Mutating a nanobody against a Stentor ubiquitin domain protein

The target is the UBL3-like ubiquitin domain-containing protein from Stentor coeruleus.

Target sequence: MISLNFIFPNTDQRIVKKYKSTDKIYQIKESLLSNLPSNINKNTIDYMRFFSMGKELSDSKTLSAYPLPDPSHPMPIHVHLLYLQTARVTPMCCDLCYIL

Starting nanobody, numbered sequentially along its chain: QVQLVETGGGLVQPGGSLKLSCAASGSTSIIYFMGWYRQAPGKQRELVATMSKDGSVYSEDSVKGRFTISRDNAKNTVYLQMNSLKPEDTAVYYCNARTIHSGGIHYWGQGTQVTVSS

In silico complex, binder last:
Amino acid sequence: MISLNFIFPNTDQRIVKKYKSTDKIYQIKESLLSNLPSNINKNTIDYMRFFSMGKELSDSKTLSAYPLPDPSHPMPIHVHLLYLQTARVTPMCCDLCYIL
Amino acid sequence: QVQLVETGGGLVQPGGSLKLSCAASGSTSIIYFMGWYRQAPGKQRELVATMSKDGSVYSEDSVKGRFTISRDNAKNTVYLQMNSLKPEDTAVYYCNARTIHSGGIHYWGQGTQVTVSS
């Protein structure tokens, strides 16, 4: 079991949880979503990015693909949440309208 | 990689009900959210309701109390029960499935027309 310390930018909120070295990064993301405080509406989240030691963690890789820090401290994971956007769809002038 | 097949659209009178279905097939294990968007003529596509893999739900305020999202995990199918339908609910309804993976991977159904008119 490996301890992860999830760090959110622009907040002091931290979450520490343990995972198997065989857990895939996307599975760890799913676990984090299921354990957030109830005041965070996870259904408005589009996706997550995980960073550690300046490197983005790949969803398909296992936790074992990344260097373990000192076992006496949780591995820091910087979490970036990207939210669903309500974008106005401006009617596009057709890209081909001009060509013919 | 993921295919979505929608059914259940149609014409209904105001105050009526419809139930939409969306069956997912293919690489469904990567899907974390399934839900419904709608697009009325001349308007932007908007989220109607969504459900996470662990069963958490969200509904747009204009449909709360009238629309209910549900699922059958054995069939990889989500439903939208639409009650007390109003003319303003007229739209093409799209099934959406999405991962939590970096980059925001979305899959879309073909859309099903819902028309609420007397």

All structures and binding outcomes here are computed predictions, not laboratory measurements.

Problem: The starting nanobody is our reference. Its Gly104, in CDR3, grazes target Asp46 and Tyr47. Does mutating glycine 104 to tyrosine make a better binder?

Solution: No, it is predicted to be far poorer. No reliable pose emerges, perhaps because the rigid ring fits badly here.

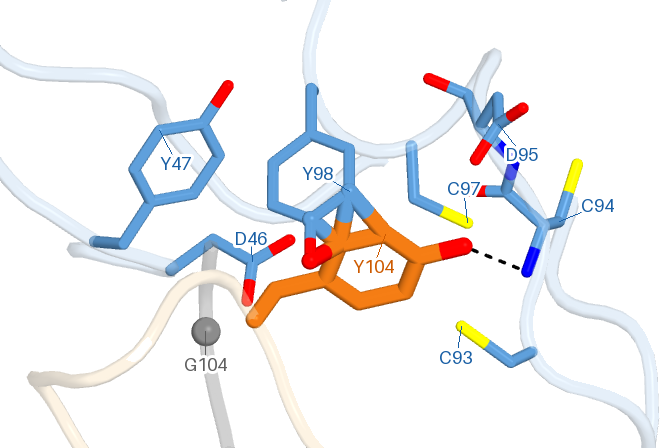
Glycine 104 to tyrosine near target Asp46 and Tyr47, with the old residue gray, the new orange and the target's blue. These views use one predicted model apiece and draw its polar contacts as dashes; some don't hold up in repeat predictions, and the text doesn't count them.

Problem: In CDR3, Arg98 hydrogen-bonds to the target backbone at Asn43 and Ile45 and touches Leu84. Binder Ser102 hydrogen-bonds to target Lys29, Glu56, Asp59 and the Met48 backbone. Arginine 98 to serine with serine 102 to aspartate: keep or toss?

Solution: Toss; predicted binding worsens greatly, leaving no trustworthy pose. Serine may lack arginine's reach, and aspartate may repel the target's acids.

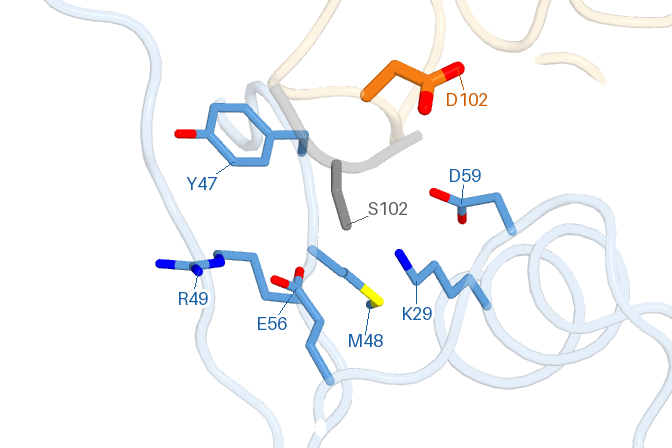
Serine 102 to aspartate, overlaid on the reference pose near target Lys29, Glu56 and Asp59.

Problem: Along CDR3 from Ser102 and its polar network, His106 hydrogen-bonds to target Asp46. Does serine 102 to aspartate with histidine 106 to serine tighten or loosen the complex?

Solution: It loosens the modelled complex greatly, and placement becomes uncertain. Charge repulsion is again plausible, though the aspartate is never tested alone.

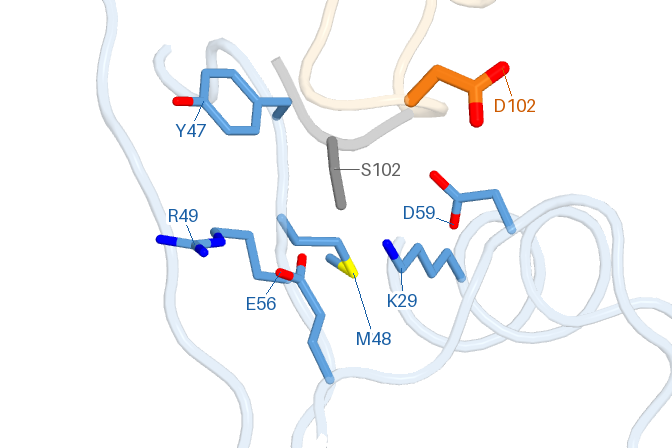
Serine 102 to aspartate among target Lys29, Met48, Glu56 and Asp59.

Problem: Lys53, in CDR2, forms a salt bridge with target Glu30. Does lysine 53 to arginine disrupt association?

Solution: Yes, predicted association weakens. The bridge survives, but binder Gln44 loses target Val89, and binder Asp54 its hydrogen bond to target Ser34. The broader arginine tip may shift the fit.

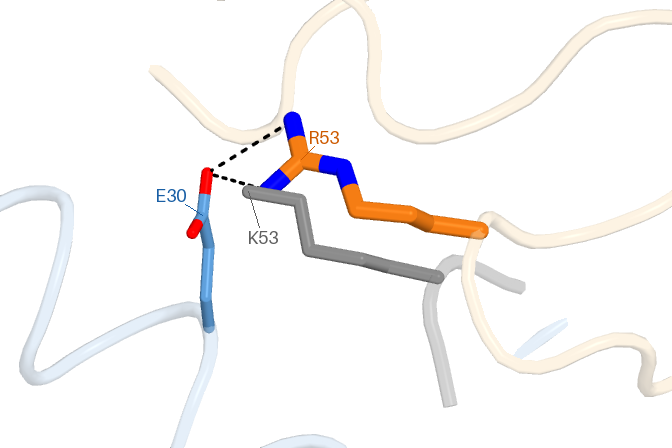
Lysine 53 to arginine beside target Glu30.

Problem: Near the backbone-binding Arg98, binder Ile100 nestles against target Lys29, Leu33, Tyr47 and Met48, pairing backbones with the last. Does arginine 98 to tryptophan with isoleucine 100 to histidine make a better binder?

Solution: No, it is predicted to be much poorer, with no dependable pose. Losing arginine's hydrogen bonds or isoleucine's greasy packing could each be responsible.

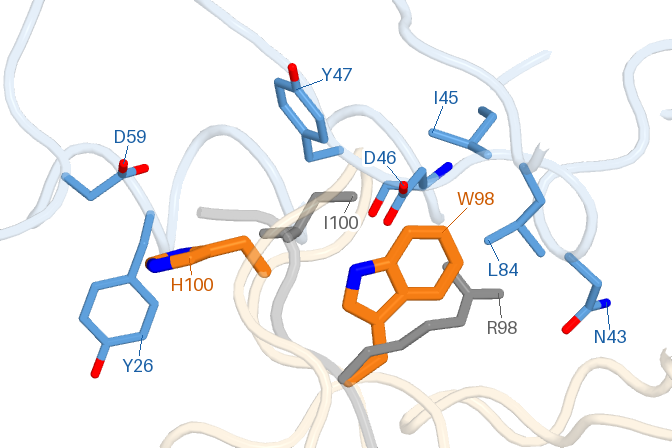
Arginine 98 to tryptophan and isoleucine 100 to histidine, overlaid on the reference pose near target Asn43, Ile45 and Tyr47.

Problem: In CDR2, Lys53 pairs with target Glu30, and Tyr58 leans on target Asn43. Lysine 53 to arginine with tyrosine 58 to serine: keep or toss?

Solution: Toss; predicted binding worsens, although both positions retain their partners. Arginine alone does similar harm, so the serine's effect is unclear.

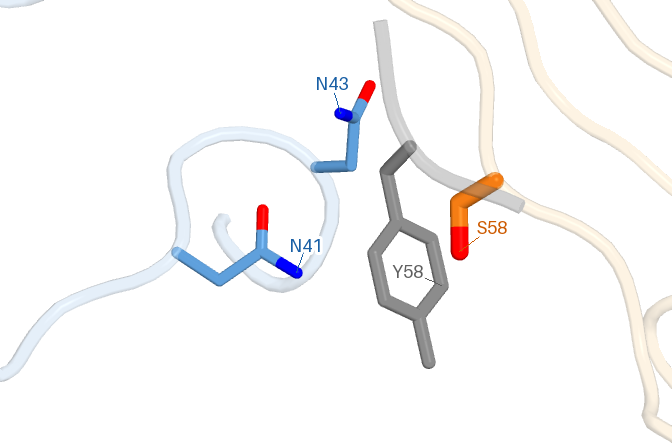
Tyrosine 58 to serine near target Asn41 and Asn43.

Problem: Tyr32, in CDR1, rests on target Glu30 and Leu33, and His101, in CDR3, on target Tyr26 and Asp59. Does tyrosine 32 to phenylalanine with histidine 101 to arginine tighten or loosen the complex?

Solution: It loosens the modelled complex. Local packing persists, but binder Gln44 and Asp54 lose hydrogen bonds, suggesting a shift in seating.

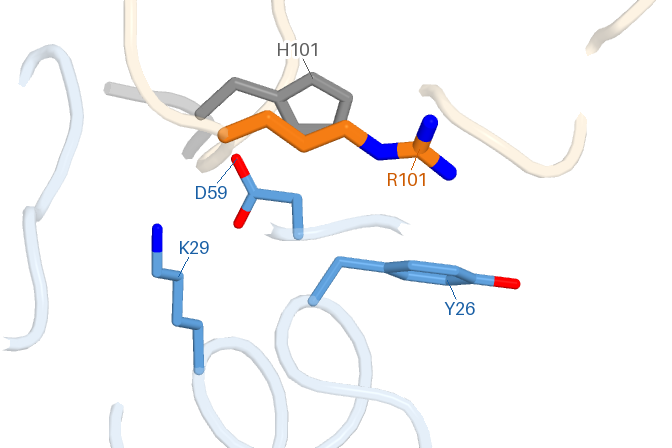
Histidine 101 to arginine near target Tyr26 and Asp59.

Problem: Binder Tyr32 lies against a target helix, while binder Ser102 bonds to target Lys29, Met48, Glu56 and Asp59. Does tyrosine 32 to phenylalanine with serine 102 to tyrosine disrupt association?

Solution: Yes, severely, in the prediction. Tyr102 retains only target Asp59, through packing and its own backbone. The ring is probably too large for serine's network, though the other mutation may also hurt.

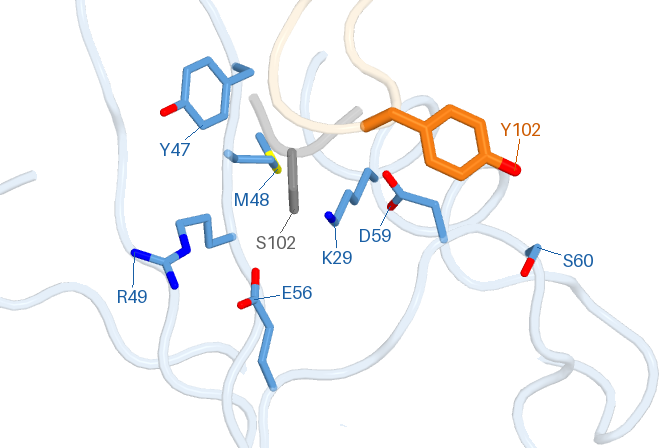
Serine 102 to tyrosine among target Lys29, Glu56 and Asp59.

Problem: Val57, in CDR2, only brushes target Asn43. Does valine 57 to isoleucine make a better binder?

Solution: No, they are predicted to be on par, so the reference stays. Isoleucine is equally peripheral. Binder Asp54 loses its bond to target Ser34 here too, suggesting that bond is dispensable.

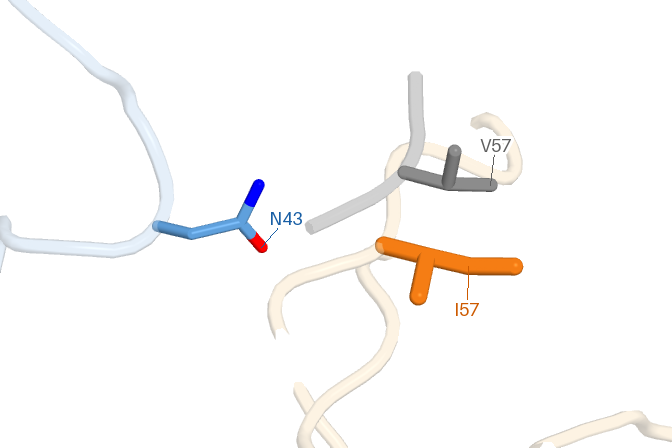
Valine 57 to isoleucine near target Asn43.

Problem: Return to binder Tyr32, against target Glu30 and Leu33. Tyrosine 32 to phenylalanine alone: keep or toss?

Solution: Toss; predicted binding falls sharply. The ring keeps its partners, while binder Gln44 and Asp54 lose hydrogen bonds. The hydroxyl seems to matter, but the contacts explain neither why nor the milder loss alongside Arg101.

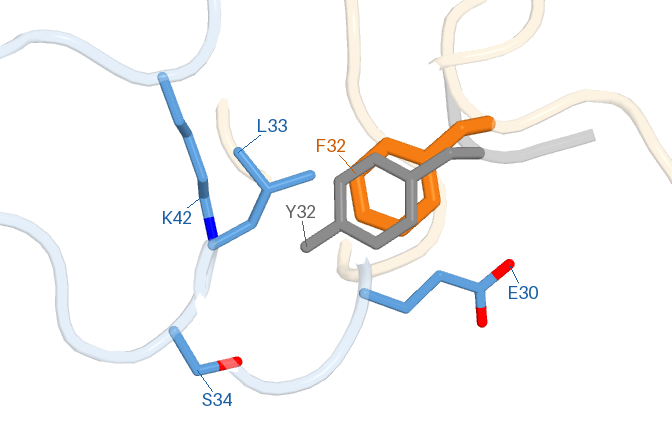
Tyrosine 32 to phenylalanine beside target Glu30 and Leu33.

Problem: Asp54, in CDR2, bonds to target Ser34 and forms a salt bridge with target Lys42. Thr99, in CDR3, skims target Asp46. Does aspartate 54 to asparagine with threonine 99 to serine tighten or loosen the complex?

Solution: It loosens the modelled complex greatly. Asn54 finds no lasting partner, and binder Ser56 loses its bond to target Asn43. The missing charge is a likely cause, but Ser99 may contribute.

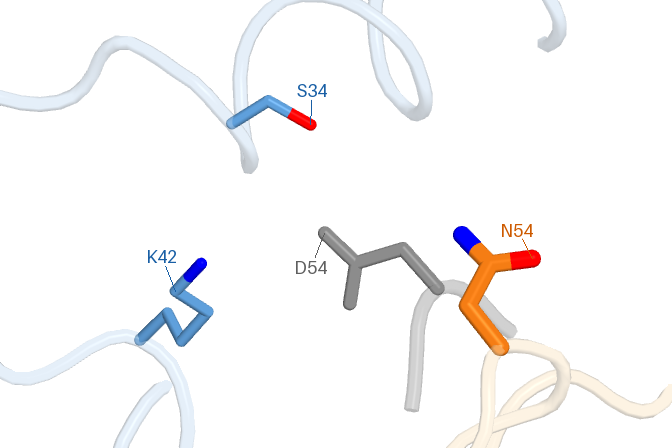
Aspartate 54 to asparagine near target Ser34 and Lys42.

Problem: Ser52, in CDR2, hardly reaches target Lys42 and Asn43. Does serine 52 to threonine disrupt association?

Solution: No, predicted association is essentially unaffected, and the reference stands. Threonine meets target Lys42 as binder Phe33 lets go of it and binder Gln44 sheds contacts, so gains and losses may cancel.

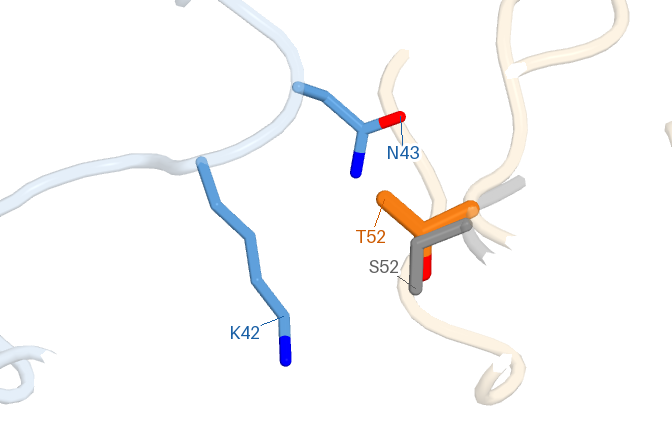
Serine 52 to threonine beside target Lys42 and Asn43.

Problem: Phe33, in CDR1, touches target Lys42 and Asn43, while binder Asp54 holds target Ser34 and Lys42. Does phenylalanine 33 to aspartate with aspartate 54 to tryptophan make a better binder?

Solution: No, a far poorer one is predicted, without a credible pose. Removing aromatic packing and a salt bridge together probably costs too much.

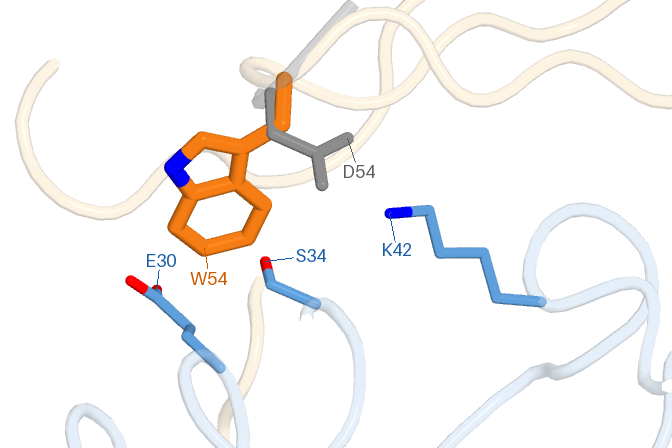
Aspartate 54 to tryptophan, overlaid on the reference pose near target Glu30, Ser34 and Lys42.

Problem: Thr50, in CDR2, touches target Asn43, and binder Ile100 sits against target Lys29, Leu33, Tyr47 and Met48. Threonine 50 to phenylalanine with isoleucine 100 to leucine: keep or toss?

Solution: Keep; predicted binding improves, and this becomes the reference. Phe50 spans target Asn43 and Leu84. Leu100 packs along the target helix at Lys29, Glu30 and Leu33, preserving the Met48 backbone bond. Either mutation may improve the nonpolar fit.

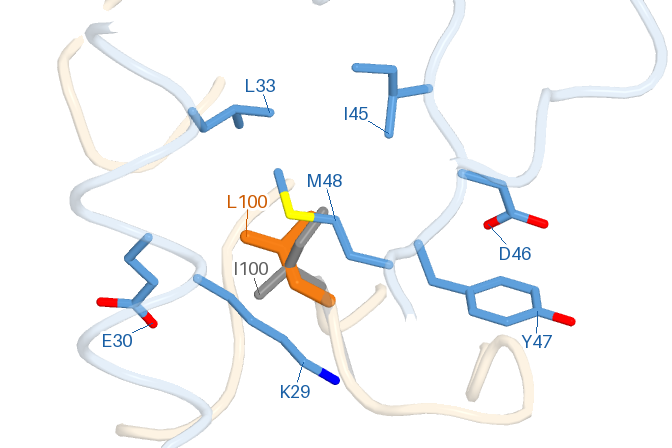
Isoleucine 100 to leucine among target Lys29, Glu30, Leu33 and Met48.

Problem: Ile30, in CDR1, contacts target Tyr26, and binder Phe50 covers target Asn43 and Leu84. Does isoleucine 30 to valine with phenylalanine 50 to isoleucine tighten or loosen the complex?

Solution: It loosens the modelled complex. Val30 keeps its partner, but Ile50 loses target Leu84 and scarcely meets Asn43. That suggests the ring's reach matters, without isolating it.

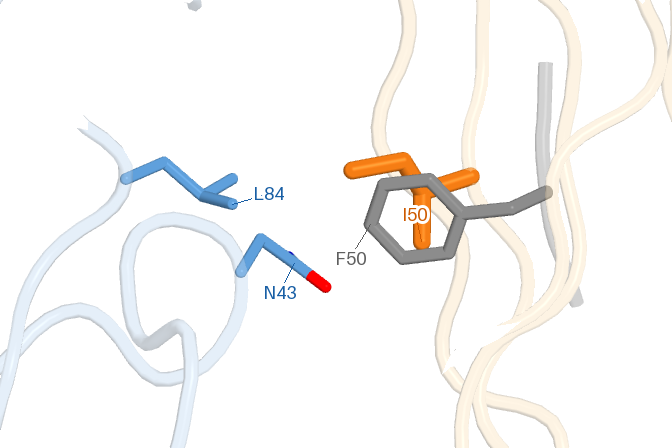
Phenylalanine 50 to isoleucine near target Asn43 and Leu84.

Problem: Binder Thr99 makes only glancing contact with target Asp46 and Tyr47. Does threonine 99 to alanine disrupt association?

Solution: Yes, predicted association suffers badly, with no settled pose. Such light contacts cannot explain this; the branched threonine may support the shape of CDR3.

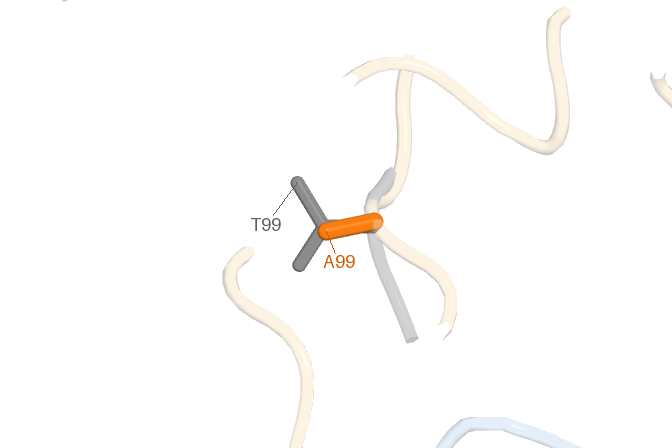
Threonine 99 to alanine, overlaid on the reference pose with no target residue close enough to draw.

Problem: Binder Gly104 now just brushes target Tyr47. Does glycine 104 to arginine make a better binder?

Solution: Yes, it is predicted to bind better and becomes the reference. Arg104 forms a salt bridge with target Asp46 and lies against Tyr47, while binder His106 gives up packing on that aspartate. A flexible, positive chain probably suits this acidic strand better than the tyrosine tried on the starting design.

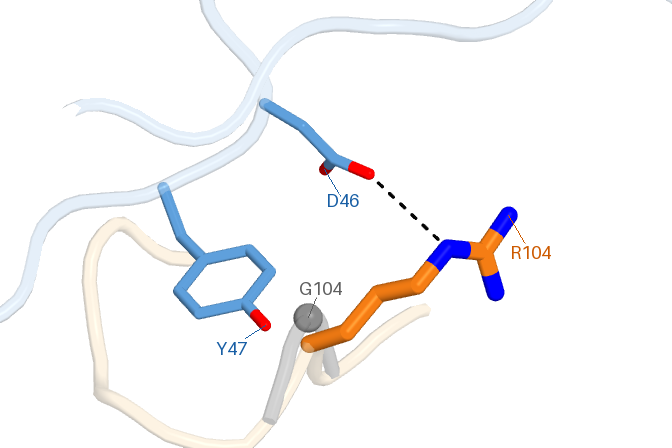
Glycine 104 to arginine beside target Asp46 and Tyr47, with the old binder overlaid on the new pose.

The best design from these rounds, predicted to bind better than the start, carries threonine 50 to phenylalanine, isoleucine 100 to leucine and glycine 104 to arginine: QVQLVETGGGLVQPGGSLKLSCAASGSTSIIYFMGWYRQAPGKQRELVAFMSKDGSVYSEDSVKGRFTISRDNAKNTVYLQMNSLKPEDTAVYYCNARTLHSGRIHYWGQGTQVTVSS

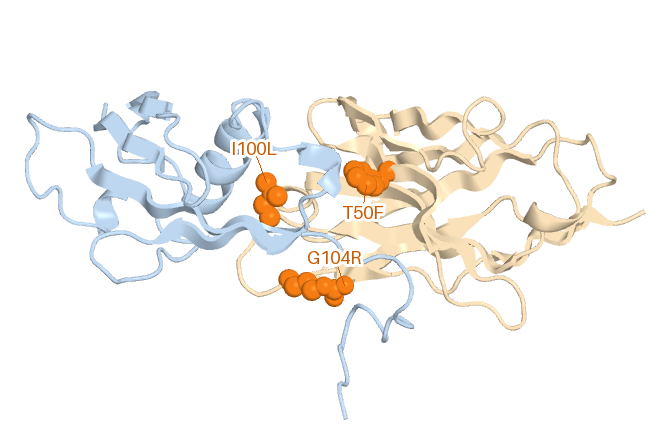
The final complex, with the target pale blue, the binder pale orange and the mutated side chains as orange spheres.

What does this target want? The predictions favor a CDR3 with Arg98 reaching the target backbone, aliphatic Leu100 against the helix, small Ser102 bonding among charged target residues, and positive Arg104 at target Asp46. Elsewhere on the binder they favor Tyr32 with its hydroxyl, aromatic Phe50 reaching target Leu84, and Lys53 and Asp54 opposite target Glu30 and Lys42. The evidence at binder positions 50, 54, 98, 100 and 102 comes only from paired mutations.

The predictions argue against an acid or a large ring at binder position 102, tyrosine at 104, and removing the charge at 54. Even modest changes can cost predicted binding: arginine at 53, phenylalanine at 32 and alanine at 99 are all best avoided.